The target is a HEPN domain-containing protein from a Candidatus Woesearchaeota archaeon, and the sequence used may be one domain of it. The binding site lies mostly on helices, where hydrophobic side chains sit among charged and polar ones.

Target sequence: MNWDELLNKGIVRKTFPDKLLADSLIQESAKKLRTIRKIAIDSDSAGMIIVELYEALREICEAIAINKGFKIYTHEAITCFIKEILGEDLISAKFDRYRKIRNGADYYGESPEIGETQKASLEIPRLINDLEKYLR

The binder is a 119-residue nanobody (VHH) that starts as: EVQLQESGGGLVQAGGSLRLSCAASGRTFGIYIMGWFRQAPGKEREFVAEILVRIGAPYYADSVKGRFTISRDNAKNTVYLQMNSLKPEDTAVYYCAALDVSSGLQLYWGQGTQVTVSS

Predicted structure:
Amino acid sequence: MNWDELLNKGIVRKTFPDKLLADSLIQESAKKLRTIRKIAIDSDSAGMIIVELYEALREICEAIAINKGFKIYTHEAITCFIKEILGEDLISAKFDRYRKIRNGADYYGESPEIGETQKASLEIPRLINDLEKYLR
Amino acid sequence: EVQLQESGGGLVQAGGSLRLSCAASGRTFGIYIMGWFRQAPGKEREFVAEILVRIGAPYYADSVKGRFTISRDNAKNTVYLQMNSLKPEDTAVYYCAALDVSSGLQLYWGQGTQVTVSS
């Protein structure tokens, strides 16, 4: 589903930019990054950590969207936002992959491999850093 | 490796002002956020302020909004905390922190600088 279809279906809505909400999301994202680094990645924690890493990334993407005057109601629509509005094909593909991994861990009780969470702990902070330029 | 050096702490009367500095050195290119935390005796370390290093976007704890200002000098890899209208409850050790994202999540701390606000 492309961006115009998401707008037509109401999955994305044009709103006034909301700097206070965007700032709150940015602060929540930073808090998650500081908090999850304190937790060793093992078989008990890997699922929780990758979900929280994903949420930290999602919050940055949502903050960017809110500052641009869009309210996005589904995580899948954020993939489209990154690709079509930000023009970040590689970041969009990586976001979508982590979204699917999060869905497996969160909805189905699937345990990610420790190696997958270790990889996410390196990559997701870099994605967040790369997206920082859009938070202006 | 990132090293953080704080300065500017001291004793000040209530209503007064202080300016804290934190200079970052070492491998600083991966720093995403710099900021300040504080710890009063017998209390947990608490967030005060942070700044997104590349874009200069500042964020504050509710307890310091309107009184404290965080800023940066990228040429010096230094952040500042201007603390105005100081209250006795601002008395704490203030720690600079830097969140580096280049090699996974690494949080670096300075040694801390004492701020004492007398009534």

None of these designs has been made or assayed, so every structure and binding outcome is a prediction. Residues are numbered sequentially along each chain, not by an antibody scheme.

At the start, the binder's CDR1 rests against target A30, I128, N129 and E132. CDR2 reaches from target D23, I26 and Q27 to E132, L135 and R136, while CDR3 covers target L33, R37, P125, R126 and N129. Binder F37 and E50 meet target R34.

## Candidate 1: L99A

Is the L99A variant predicted to bind worse than the starting design?

Result: Yes, far worse. Binder L99, in CDR3, lies against target L33, and with alanine the complex cannot be modelled reliably. Shortening the side chain probably removes hydrophobic packing that seats the loop. L99 stays.

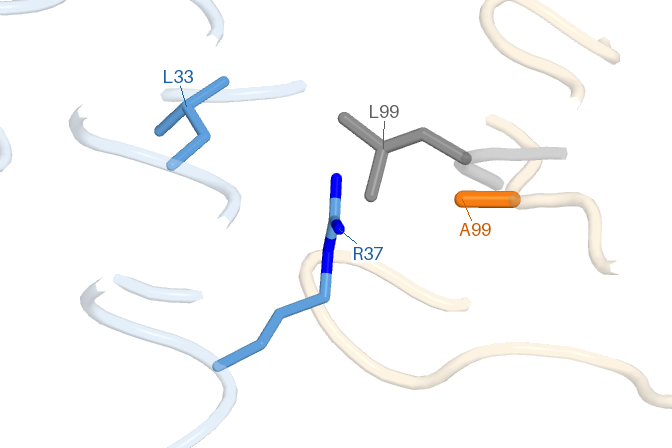
Binder L99A is shown near target L33 and R37, with the old side chain gray, the new one orange and target residues blue. Throughout, dashed lines are the polar contacts of just the one model drawn; a bond that most other predictions lack is treated as absent in the text.

## Candidate 2: Y59M

What is the expected binding outcome of Y59M?

Result: Probably much diminished binding. Binder Y59, in CDR2, covers target D23, I26 and Q27, whereas the variant has no dependable binding position. A slender methionine may be unable to replace the broad ring unaided. The starting design is kept.

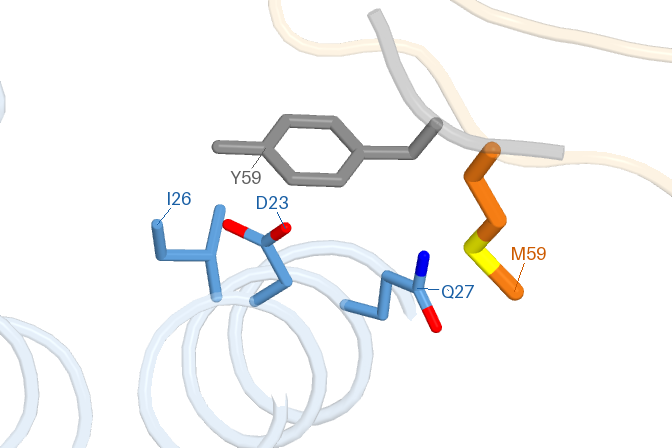
Binder Y59M is shown with target D23, I26 and Q27.

## Candidate 3: R54G

How would you characterise the predicted effect of R54G on binding?

Result: Strongly unfavourable. Binder R54, in CDR2, forms a salt bridge with target E132, and the glycine variant cannot be placed with confidence. Glycine offers the glutamate no side chain and may also loosen the loop. The mutation is dropped.

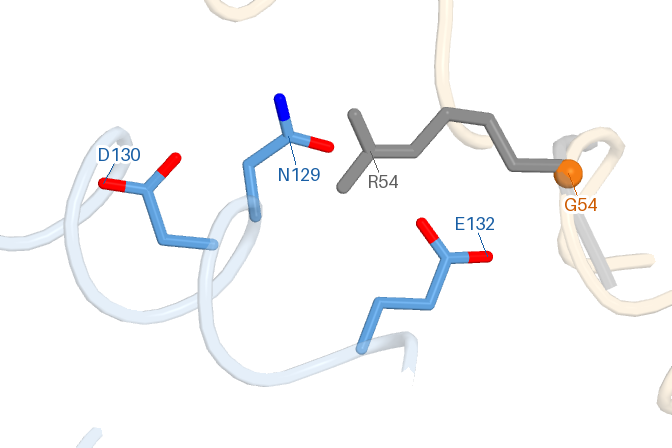
The R54G variant is laid onto the earlier design's pose, beside target N129, D130 and E132.

## Candidate 4: A57L, Y59M, V101I

Is the variant combining A57L, Y59M and V101I affinity-enhancing, affinity-reducing or neutral?

Result: Predicted to be affinity-enhancing. In CDR2, binder A57 has no lasting contact, but L57 covers target D23, I26 and Q27, the patch formerly under Y59. Binder M59 retains only Q27. In CDR3, the larger I101 keeps valine's contacts with target P125 and N129 and adds I128.

Elsewhere, binder F47 meets target R34, binder L52 meets target A30, and binder R54 hydrogen-bonds to target N129, while binder I55 leaves target L135. Leucine taking over the tyrosine's patch could explain why Y59M is now tolerated, but no single mutation can be credited. All three enter the best design so far.

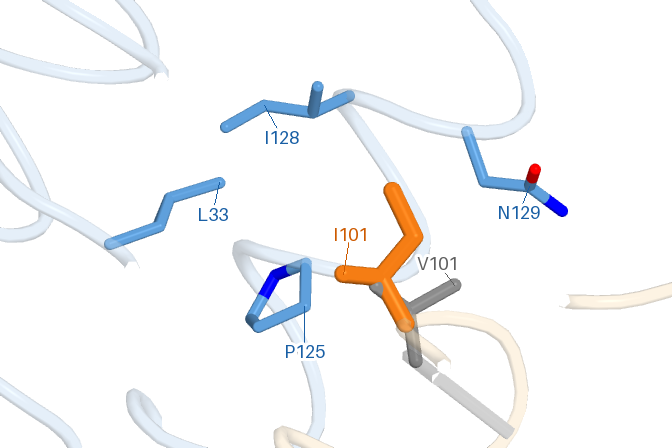
Binder V101I is shown with target L33, P125, I128 and N129.

## Candidate 5: E50M

What is the predicted effect of E50M on binding?

Result: Negative, and by a wide margin. Binder E50, in CDR2, lies against target R34 and forms a salt bridge with it. Methionine yields no trustworthy complex, probably because it offers length without a charge to pair with arginine. E50 stays.

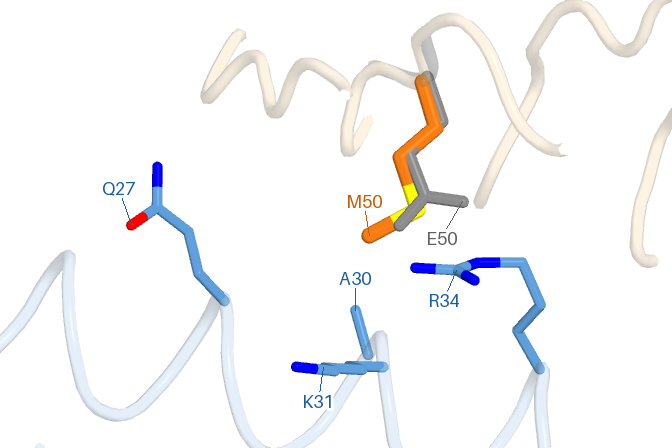
The E50M variant is laid onto the earlier design's pose, beside target Q27, A30, K31 and R34.

## Candidate 6: L52Y

Is the L52Y variant worth pursuing for binding?

Result: No, it is predicted to bind far worse. Binder L52, in CDR2, sits against target A30, and tyrosine leaves the binder's placement uncertain. The helix may pass too close here to admit an aromatic ring. L52 is retained.

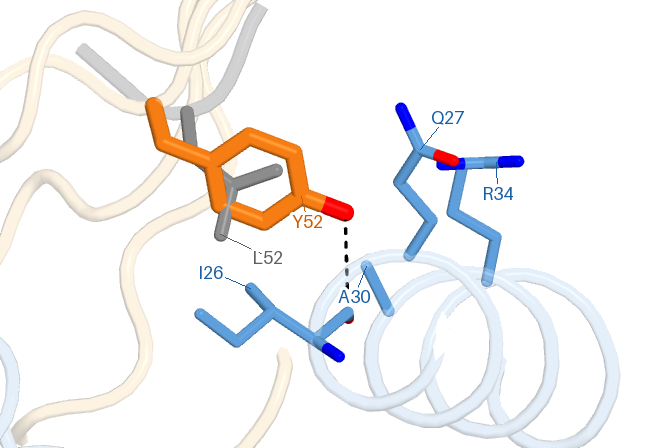
Binder L52Y is shown with target I26, Q27, A30 and R34.

## Candidate 7: G104F

Is the G104F variant expected to bind worse than the best design so far?

Result: Yes, much worse. Binder G104, in CDR3, only grazes target S121, L122 and P125, while phenylalanine settles against L122. That contact does not explain the loss, though the loop may need glycine's small size or backbone freedom. G104 stays.

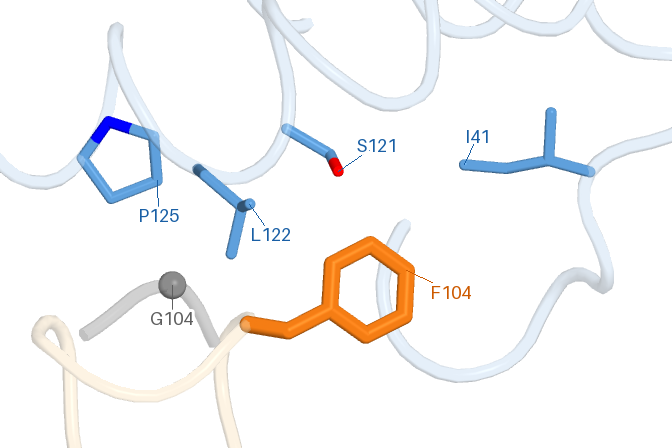
Binder G104F is shown with target I41, S121, L122 and P125.

## Candidate 8: E50N

What binding outcome is expected from E50N?

Result: Probably a large loss of binding. Asparagine cannot reproduce the salt bridge from binder E50 to target R34, and no reliable complex emerges. Since both a polar and a hydrophobic replacement fare badly, the negative charge seems important, although asparagine's shorter reach may also matter. E50 is kept.

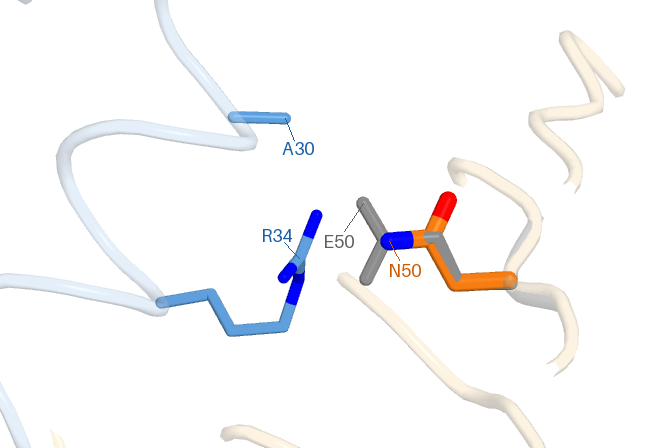
The E50N variant is laid onto the earlier design's pose, beside target A30 and R34.

## Candidate 9: R54N

How would you characterise the effect of R54N on binding?

Result: Favourable, as predicted binding improves. Binder R54 has a salt bridge to target E132 and a hydrogen bond to target N129. Asparagine gives these up, but still lies against E132 and now hydrogen-bonds to it. Binder I55 regains target L135, and binder L52 leaves target A30.

Taken with R54G, this suggests that the position needs a side chain able to engage E132, though not necessarily a charged one. R54N is carried forward.

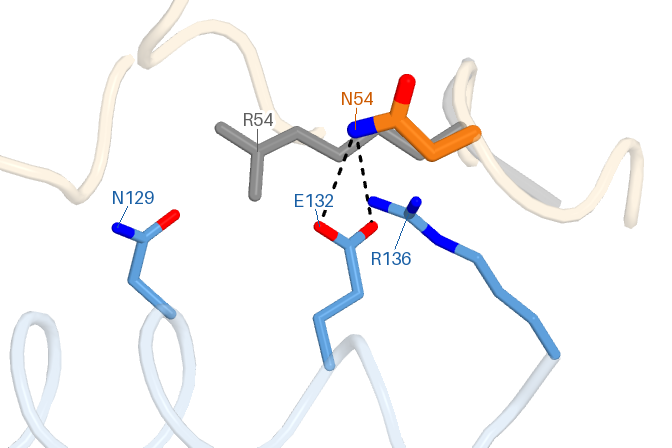
Binder R54N is shown with target N129, E132 and R136.

## Candidate 10: G30T, L57V, S102T

Do G30T, L57V and S102T together enhance affinity, reduce it or leave it unchanged?

Result: They sharply reduce predicted affinity. Binder G30, in CDR1, brushes target N129, whereas T30 has no persistent contact. Binder V57 covers target D23, I26 and Q27, as leucine does. In CDR3, binder S102 lightly touches target R126 and N129, while T102 makes a backbone hydrogen bond to R126. These contacts do not account for the loss, and the mutations cannot be judged separately. None is kept.

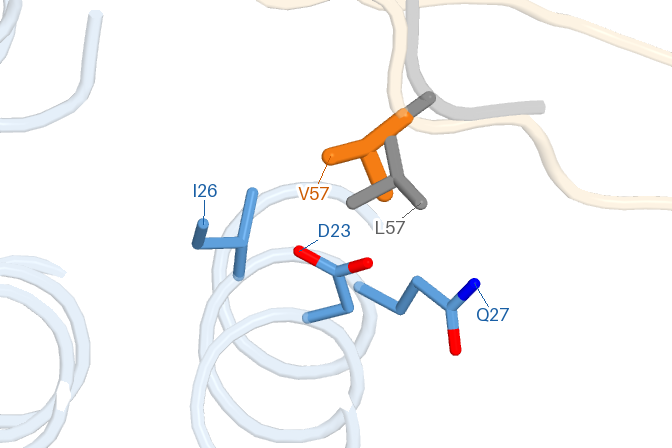
Binder L57V is shown with target D23, I26 and Q27.

## Candidate 11: L107D

What is the modelled effect of L107D on binding?

Result: Positive. Binder L107, in CDR3, leans on target R37, and aspartate preserves that contact while adding a salt bridge. Binder L99 also gains contact with R37, while binder L105 loses target L33. Pairing with the arginine's charge probably outweighs the lost hydrophobic packing. L107D joins the best design so far.

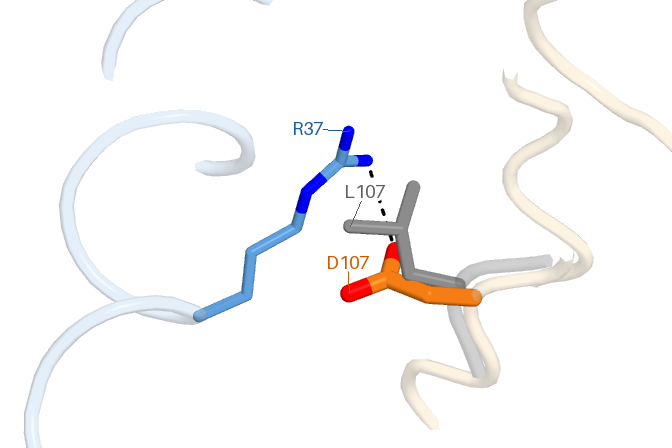
Binder L107D is shown with target R37.

## Candidate 12: L57S

Does the L57S variant merit pursuing for binding?

Result: No, it is expected to bind worse. Binder L57 spreads across target D23, I26 and Q27, whereas serine only hydrogen-bonds to Q27. That bond apparently cannot replace leucine's coverage, even though binder L105 regains target L33. L57 stays.

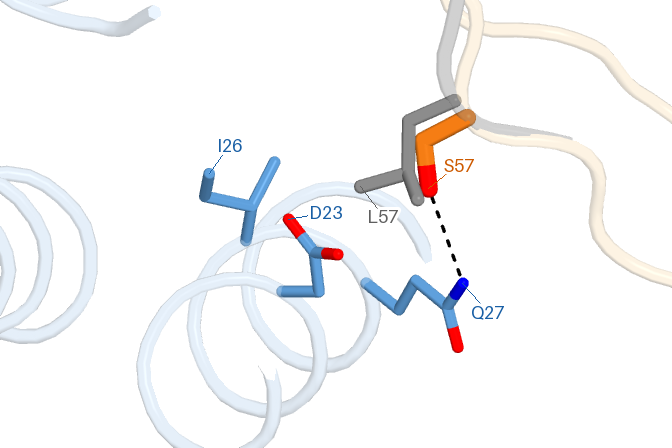
Binder L57S is shown with target D23, I26 and Q27.

## Candidate 13: I31S, S102G, D107E

Is the variant with I31S, S102G and D107E predicted to bind worse than the best design so far?

Result: Yes, far worse. In CDR1, binder I31 has no stable contact, while S31 hydrogen-bonds to target N129 and E132. Binder G102 skims target R126 and N129, as serine does. Binder E107 loses aspartate's salt bridge and scarcely meets target R37.

Binder Y32 also loses target I128 and E132, and binder L52 loses target I26. Binder L105 gains target L33 and a backbone hydrogen bond to target R37. The lost packing and charge pairing may outweigh these gains, but no mutation can be singled out. All are dropped.

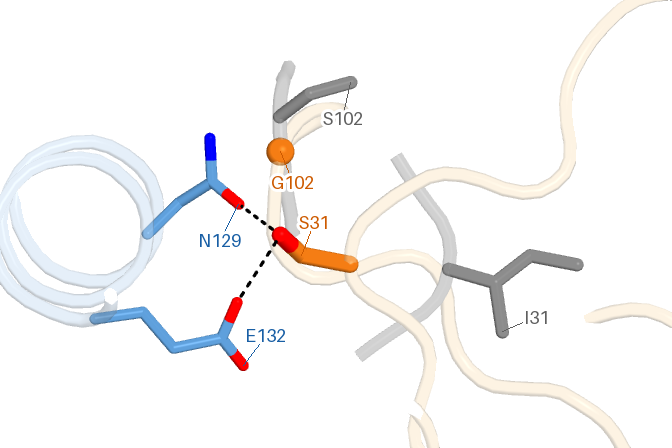
Binder I31S and S102G are shown with target N129 and E132.

## Candidate 14: G104K

What is the expected binding outcome of G104K?

Result: Probably diminished binding. Binder G104 lightly touches target S121, L122, P125 and R126. Lysine rests on L122, and binder L105 regains target L33. As with phenylalanine, added contact brings no benefit, which again suggests that glycine suits the loop's shape. G104 is retained.

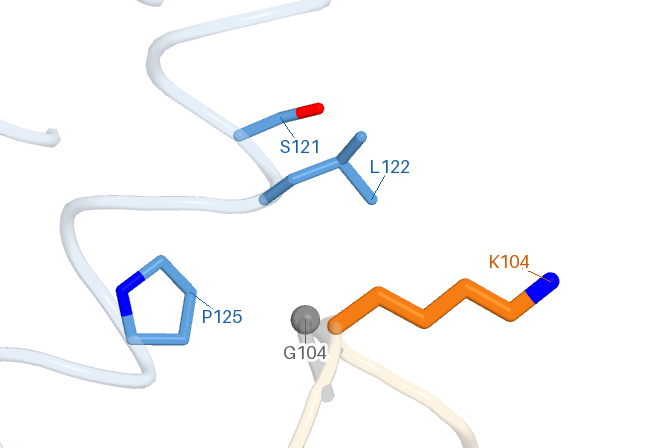
Binder G104K is shown with target S121, L122 and P125.

## Candidate 15: I101P

How would you characterise the effect of I101P on binding?

Result: Neutral, with predicted binding about the same. Binder I101 contacts target P125, I128 and N129, and its backbone hydrogen-bonds to that of target R126. Proline keeps only P125 and N129. The contacts do not explain why this costs so little, but a stiffer loop might compensate. I101 stays.

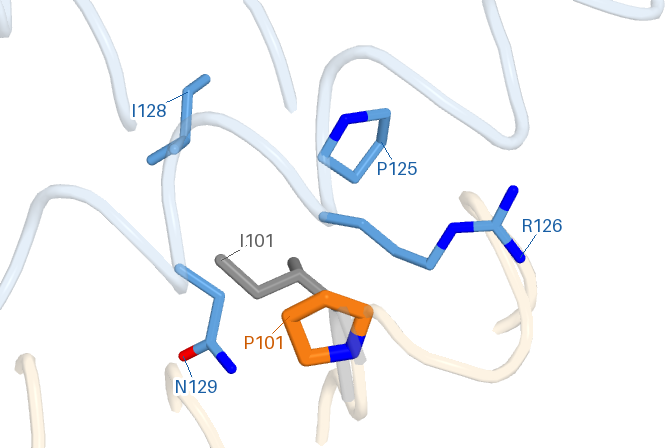
Binder I101P is shown with target P125, R126, I128 and N129.

## What this target wants

The best design overall is candidate 11, which carries R54N, A57L, Y59M, V101I and L107D. Its interface is modelled with confidence, and it is predicted to bind far better than the start.

Final sequence: EVQLQESGGGLVQAGGSLRLSCAASGRTFGIYIMGWFRQAPGKEREFVAEILVNIGLPMYADSVKGRFTISRDNAKNTVYLQMNSLKPEDTAVYYCAALDISSGLQDYWGQGTQVTVSS

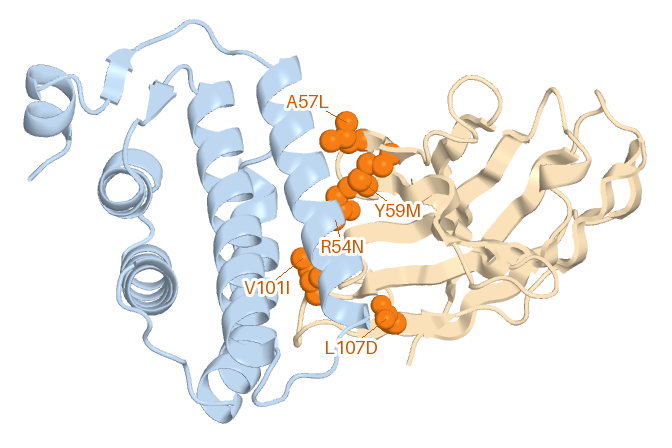
The whole final complex is shown with the target pale blue, the binder pale orange and side chains that differ from the start as orange spheres.

The predictions favor acidic side chains facing the target's arginines: binder E50 pairs with R34 and R37, and binder D107 with R37. Opposite target E132, they favor a compact hydrogen-bonding asparagine at binder position 54.

They also favor hydrophobic coverage, with leucine kept at binder position 99 and binder L57 and M59 together spanning target D23, I26, Q27 and A30. Beside target P125, isoleucine and proline serve about equally at binder position 101.

The binder changes they disfavor are neutralising E50, cutting positions 54, 57 or 99 down to very small residues, placing tyrosine at 52, adding bulk at G104, and making Y59M on its own.